# Nanobody mutations against a bacterial YlxP-like protein

The target is a bacterial YlxP-like protein.

Target sequence: MIIGVLTLELYIPQSQSLKEKRMVLKSITEKIKHNYNVSIAEVGNQNLWQRSTLALAAVSLKKDDIEKVFAKIENIIEQNGNVLITERFKEFI

Starting nanobody, numbered sequentially along the chain: EVQLVESGGGLVQPGRSLTLSCAASGFTFSTAIMGWYRQAPGKQRELVALISESQTFYADSVKGRFTISRDNAKNSIYLQMNSLRPEDTALYYCAKVDLPKSEESDDPEPYWGQGTQVTVSS

All structures and binding effects described here are computed predictions, not measurements.

## Design 1: F57V

The binder's Phe57, in CDR2, rests against Pro13 and Gln14 in a target loop. For the F57V variant, the interface is predicted to bind better, and this becomes the best design so far.

Val57 keeps target Pro13 and also meets Asn82 and Leu84, while the binder's framework Leu47 picks up target Gln14. A compact hydrophobic side chain probably fits better here, outweighing a lost hydrogen bond from binder Gln55 to the backbone of target Glu78.

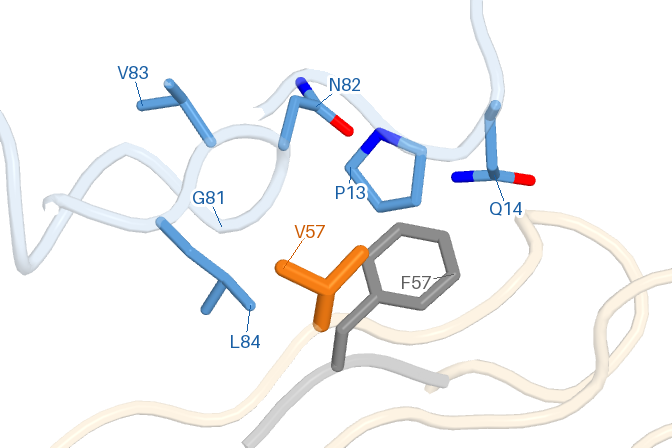
F57V, with the old side chain gray, the new one orange, and target residues including Pro13, Gln14, Asn82 and Leu84 blue. Throughout, dashed lines are the polar contacts of just the one model drawn; a bond that most other predictions lack is treated as absent in the text.

## Design 2: S105M

Ser105, in CDR3, hydrogen-bonds to target Arg51. Predicted affinity comes out about flat with S105M, so serine stays. Methionine gives up the bond and only grazes target Asn47 and Leu48, which suggests that the bond contributes little.

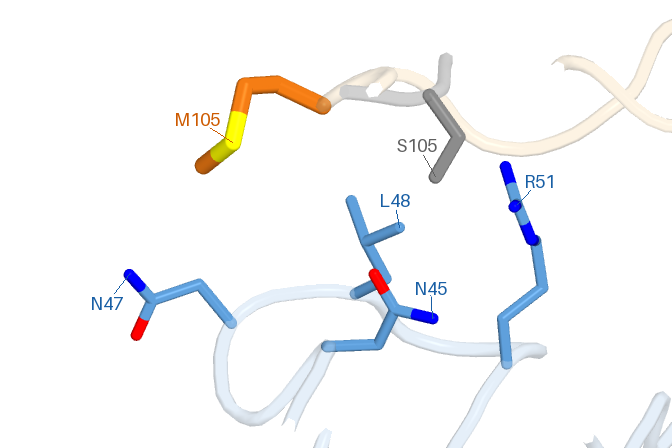
S105M, with target Asn45, Asn47, Leu48 and Arg51.

## Design 3: Q55E and T56N

In CDR2, Gln55 lies against target Glu78 and Leu84 and hydrogen-bonds to the backbone of Val83 and Ile85. Its neighbor Thr56 brushes target Gly81. Q55E and T56N leave the nanobody a weaker predicted binder, and neither is kept.

Glu55 retains the bond to target Ile85, loses the one to Val83, and brings a negative charge close to Glu78. The binder's Asn56 merely skims target Leu84. Charge repulsion is a likely cause, although the mutations are not separated.

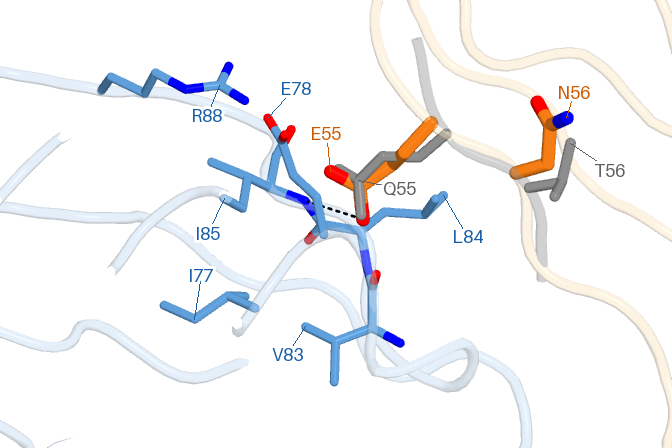
Q55E and T56N, with target residues including Glu78, Val83, Leu84 and Ile85.

## Design 4: V97L

Val97, in CDR3, sits against Tyr11 on a target strand. Taken alone, the V97L variant is expected to bind about as tightly as the best design so far, which remains unchanged.

Leucine meets the same tyrosine, so either aliphatic side chain seems adequate. Elsewhere, binder Asp106 gains contact with target Leu48 and Trp49, while binder Val57 loses target Asn82.

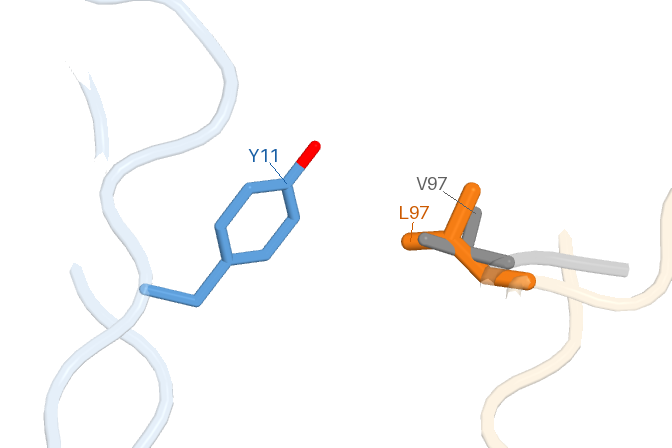
V97L, with target Tyr11.

## Design 5: S52F

Ser52, in CDR2, only just reaches target Leu84. Introducing S52F raises the binder's predicted affinity, and it is carried forward with F57V.

The ring lies along target strand residues Leu84, Ile85 and Thr86, probably burying surface that serine cannot cover. Beside it, binder Glu53 gains a salt bridge to target Arg88. The gains apparently outweigh the losses, which include the bond from binder Gln55 to target Val83.

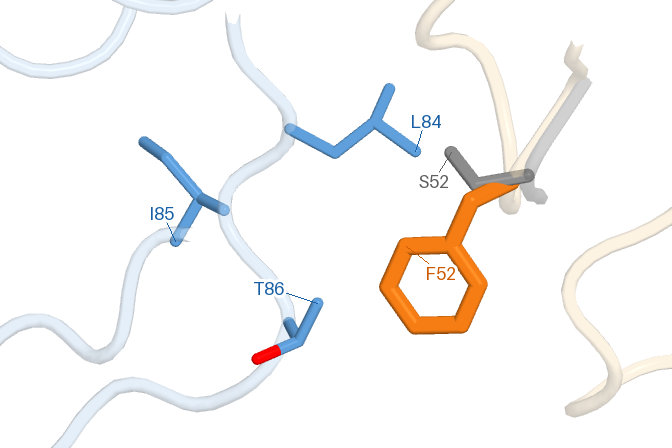
S52F, with target Leu84, Ile85 and Thr86.

## Design 6: I33M and S105F

Ile33, in CDR1, lightly touches target Tyr11, Leu84 and Thr86, and binder Ser105 now only brushes target Leu48 and Arg51. With I33M and S105F in place, the binder is predicted to bind much as before, so both are set aside.

Met33 settles against target Tyr11 and Leu84, but binder Phe52 loses its hold on that leucine, so one contact may simply replace another. The binder's Phe105 finds no lasting partner.

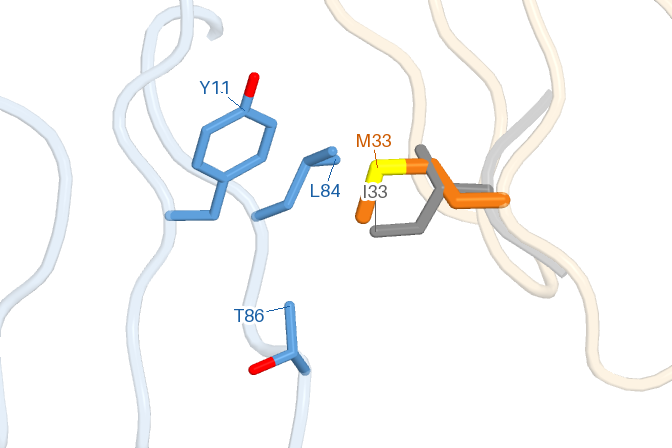
I33M, with target Tyr11, Leu84 and Thr86.

## Design 7: E103L and S105T

Both CDR3 residues make glancing contacts, Glu103 with target Asn45, and Ser105 with target Leu48 and Arg51. For the variant with E103L and S105T, modelled binding is essentially no different, and neither is retained.

The new side chains skim much the same surface. A hydrophobic residue helps mainly when it is buried, which these peripheral positions do not seem to allow.

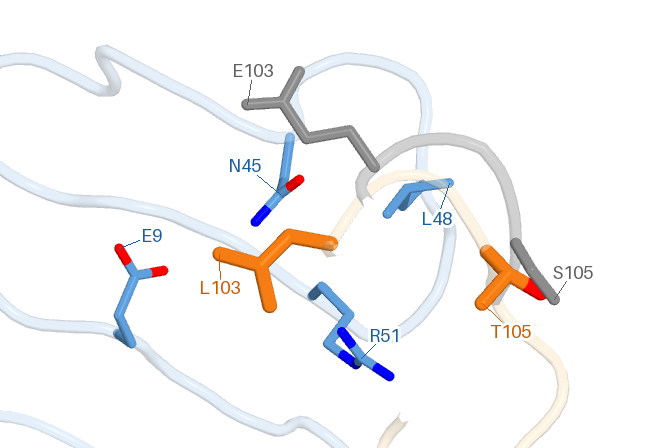
E103L and S105T, with target Glu9, Asn45, Leu48 and Arg51.

## Design 8: Q55I and P100W

Binder Gln55 now contacts target Glu78, Leu84 and Ile85, with a hydrogen bond to the Ile85 backbone. In CDR3, the backbone of Pro100 hydrogen-bonds to target Arg51. Predicted affinity drops sharply with Q55I and P100W, and the pair is discarded.

Ile55 still meets target Glu78 and Leu84, but its side chain cannot hydrogen-bond, and binder Trp100 has no stable contact. The salt bridge to target Arg88 also goes. These polar losses could explain the drop, though neither mutation can be singled out.

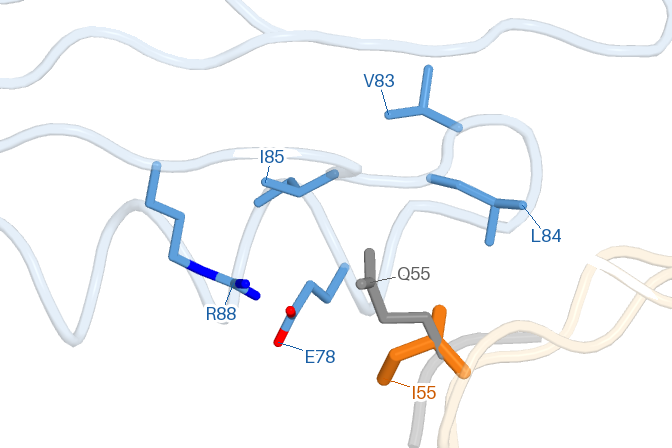
Q55I, with target Glu78, Val83, Leu84, Ile85 and Arg88.

## Design 9: Q55W

Here the only change is to binder Gln55, which lies by target Glu78 and Leu84 and bonds to the Ile85 backbone. Q55W leaves the nanobody a far weaker binder in the prediction, so glutamine stays.

Tryptophan hydrogen-bonds to Glu78 in a target helix and touches target Gln79, but abandons Leu84 and Ile85. The bulky ring probably cannot fit against the strand, and its new bond seems a poor substitute.

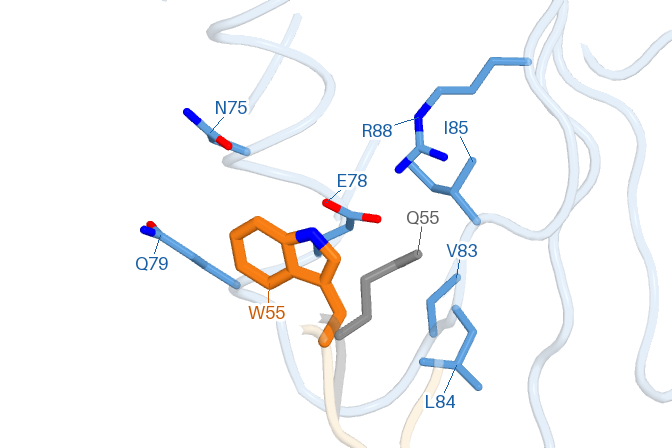
Q55W, with target residues including Glu78, Gln79, Leu84 and Ile85.

## Design 10: T56F and A59H

In CDR2, Thr56 grazes target Gly81 and Leu84, and Ala59 grazes target Gln14. Taken together, T56F and A59H are expected to give binding about as tight as the best design so far, and are not carried forward.

Both larger side chains keep the same faint contacts, while a few CDR3 contacts shift. Added bulk apparently finds little to engage from these positions.

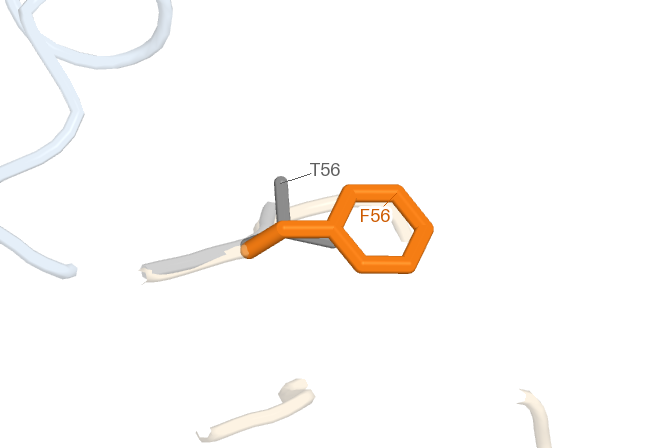
T56F, with no target residue near enough to be drawn.

## Design 11: L50I and P110I

Leu50, in CDR2, rests against target Pro13 and Leu84, whereas Pro110, in CDR3, has no consistent contact. Introducing L50I and P110I raises predicted affinity, and both join F57V and S52F in the best design so far.

Ile50 has the same partners as leucine, and Ile110 still has no regular partner, so the contacts do not explain the gain. A subtly better fit or altered loop flexibility is possible, and either mutation could be responsible.

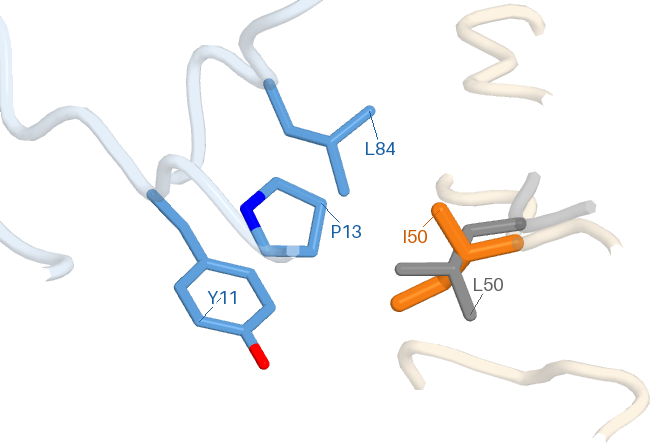
L50I, with target Tyr11, Pro13 and Leu84.

## Design 12: F52E

Binder Phe52 covers target Leu84, Ile85 and Thr86. Once F52E is made, the binder is predicted to hold the target far more loosely, so phenylalanine remains.

Glutamate hardly reaches target Leu84 and Ile85, and binder Glu53 loses its salt bridge to target Arg88. Burying a charge is costly, which probably makes glutamate a poor match for this largely nonpolar patch.

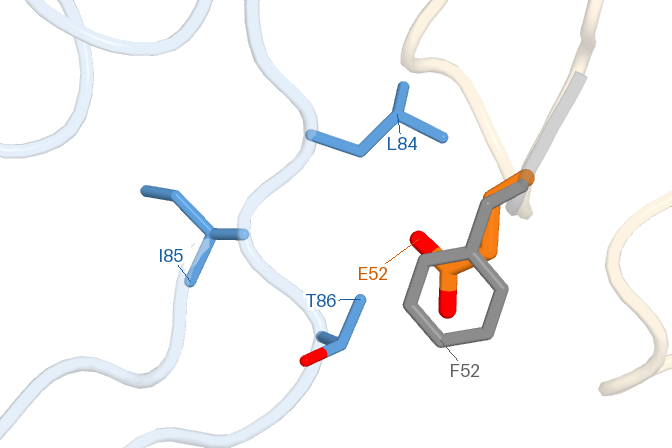
F52E, with target Leu84, Ile85 and Thr86.

## Design 13: V57N

Binder Val57 nestles among target Pro13, Asn82, Val83 and Leu84. For the V57N variant, the interface is predicted to bind far worse, and valine is kept.

Asparagine trades that packing for hydrogen bonds to target Gln14 and the Gly81 backbone. It is close to valine in size, so nonpolar character seems to be what matters. New hydrogen bonds often gain little because they replace bonds to water.

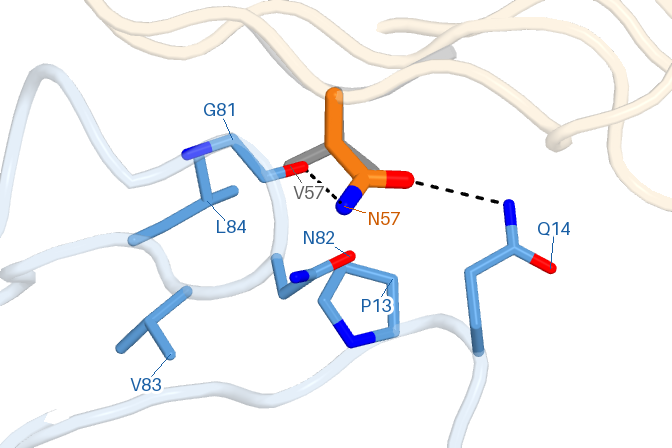
V57N, with target Pro13, Gln14, Gly81, Asn82, Val83 and Leu84.

## Design 14: Q55N

Q55N keeps the amide of binder Gln55 but shortens the side chain that reaches past target Glu78 and Leu84 to the Ile85 backbone. Computed affinity goes down, and the mutation is dropped.

Asn55 touches and hydrogen-bonds to target Glu78 but loses Leu84 and Ile85. As with tryptophan, bonding to the helix does not seem to compensate. Glutamine likely has the length needed to place its amide at the strand.

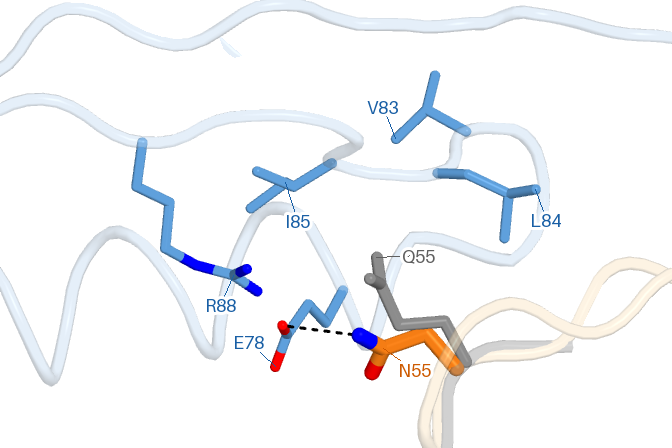
Q55N, with target Glu78, Val83, Leu84, Ile85 and Arg88.

## Design 15: A59H

Binder Ala59, in faint contact with target Gln14, now changes on its own. A59H leaves the nanobody a roughly equal binder in the prediction, so alanine stays. Histidine makes the same marginal contact, consistent with a position on the rim of the interface.

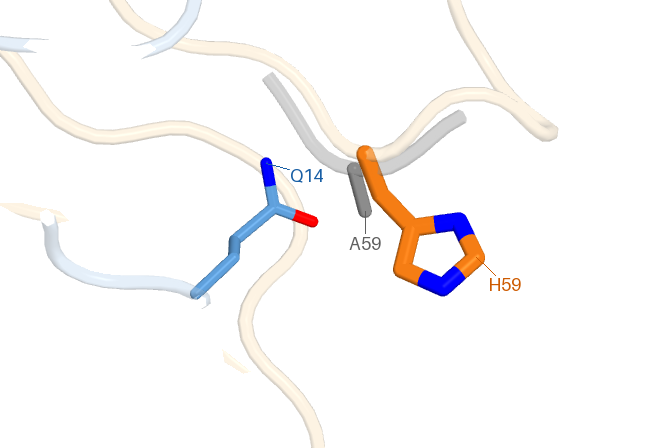
A59H, with target Gln14.

## Design 16: I33G

Binder Ile33 sits just within reach of target Tyr11, Leu84 and Thr86. Taken alone, the I33G variant is expected to bind less tightly than the best design so far, and it is not kept.

Glycine has no persistent contact, and its surroundings rearrange. Despite some new contacts, binder Phe52 loses target Ile85, binder Val97 loses target Tyr11, and binder Pro100 loses its bond to target Arg51. Since methionine is tolerated in design 6, hydrophobic bulk here may support the other binding loops.

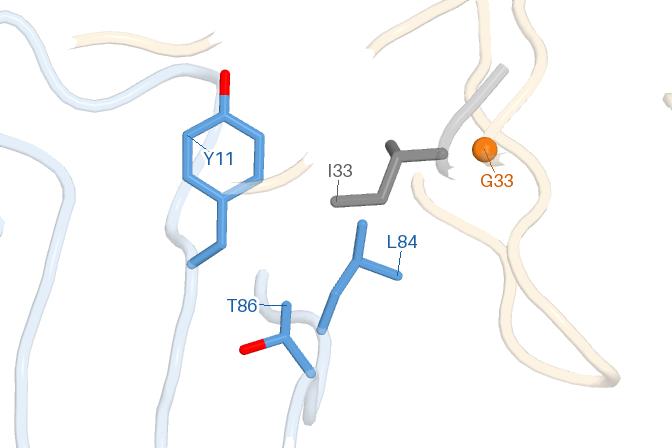
I33G, with target Tyr11, Leu84 and Thr86.

## Design 17: F52T and D106M

Binder Phe52 spans target Leu84 to Thr86, and Asp106, in CDR3, leans on target Leu48. Introducing F52T and D106M lowers predicted affinity, so neither goes forward.

Thr52 reaches only target Leu84, and the salt bridge to target Arg88 disappears. New hydrogen bonds form, including one from the backbone of binder Met106 to target Arg51. Reduced coverage of the strand is a plausible cause, though D106M may contribute.

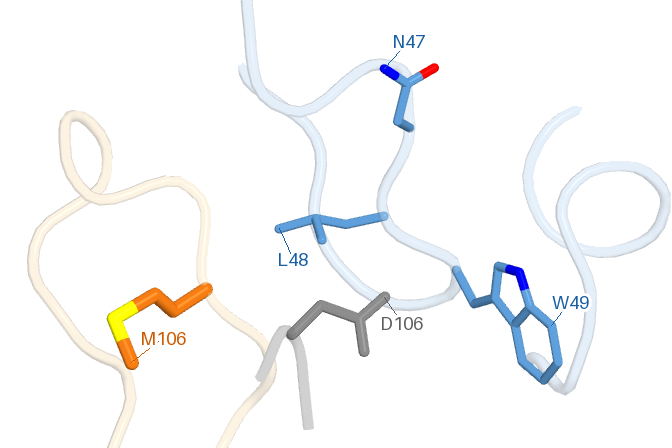
D106M, with target Asn47, Leu48 and Trp49.

## Design 18: F52H and Q55W

The binder's Phe52 and Gln55 both engage target Leu84 and Ile85, the former also reaching Thr86 and the latter Glu78. With F52H and Q55W in place, modelled binding is far looser, and both are discarded.

His52 contacts target Leu84 and Thr86 and bonds to the Ile85 backbone. Binder Trp55 touches target Glu78 and Ile85 without glutamine's backbone bond. Q55W alone gives a large predicted loss and may account for this one, leaving histidine's effect unknown.

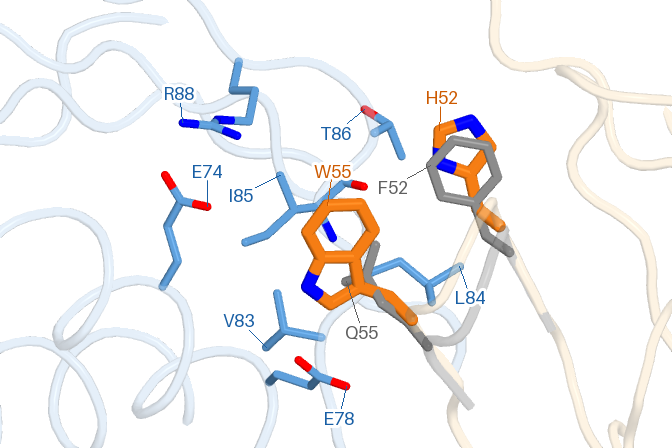
F52H and Q55W, with target residues including Glu78, Leu84, Ile85 and Thr86.

## The final design: L50I, S52F, F57V and P110I

The best design overall is design 11, which is predicted to bind far better than the start and has a confidently modelled interface.

Final sequence: EVQLVESGGGLVQPGRSLTLSCAASGFTFSTAIMGWYRQAPGKQRELVAIIFESQTVYADSVKGRFTISRDNAKNSIYLQMNSLRPEDTALYYCAKVDLPKSEESDDPEIYWGQGTQVTVSS

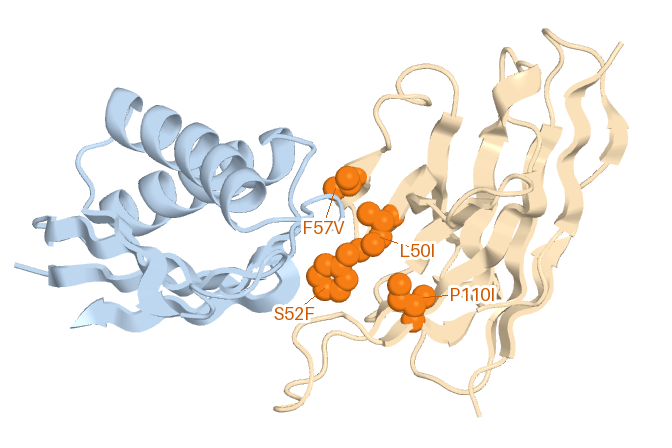
The whole final complex, with the target pale blue, the binder pale orange, and side chains that differ from the start as orange spheres.

## What this target wants from a binder

The predictions favor a CDR2 that covers the target's Leu84 to Thr86 strand and nearby Pro13. On the binder, that means a large nonpolar ring at 52, a compact hydrophobic residue such as valine at 57, and glutamine at 55 to reach the target's Ile85 backbone. Binder Glu53 adds a salt bridge to target Arg88, and Leu47 and Ile50 of the binder meet target Pro13. The isoleucines at binder positions 50 and 110 are supported only as a pair.

The models also favor keeping hydrophobic bulk at binder position 33, and accept valine or leucine at 97 against target Tyr11. CDR3 additionally reaches target Leu48 and Arg51. The neutral substitutions at binder positions 56, 59, 103 and 105 suggest there is little to gain along the rim.

The predictions argue against a charged or small side chain at binder position 52, a polar or bulky one at 57, glycine at 33, and shorter, bulkier or probably acidic replacements at 55. In these models, a new hydrogen bond does not make up for lost packing against the target strand.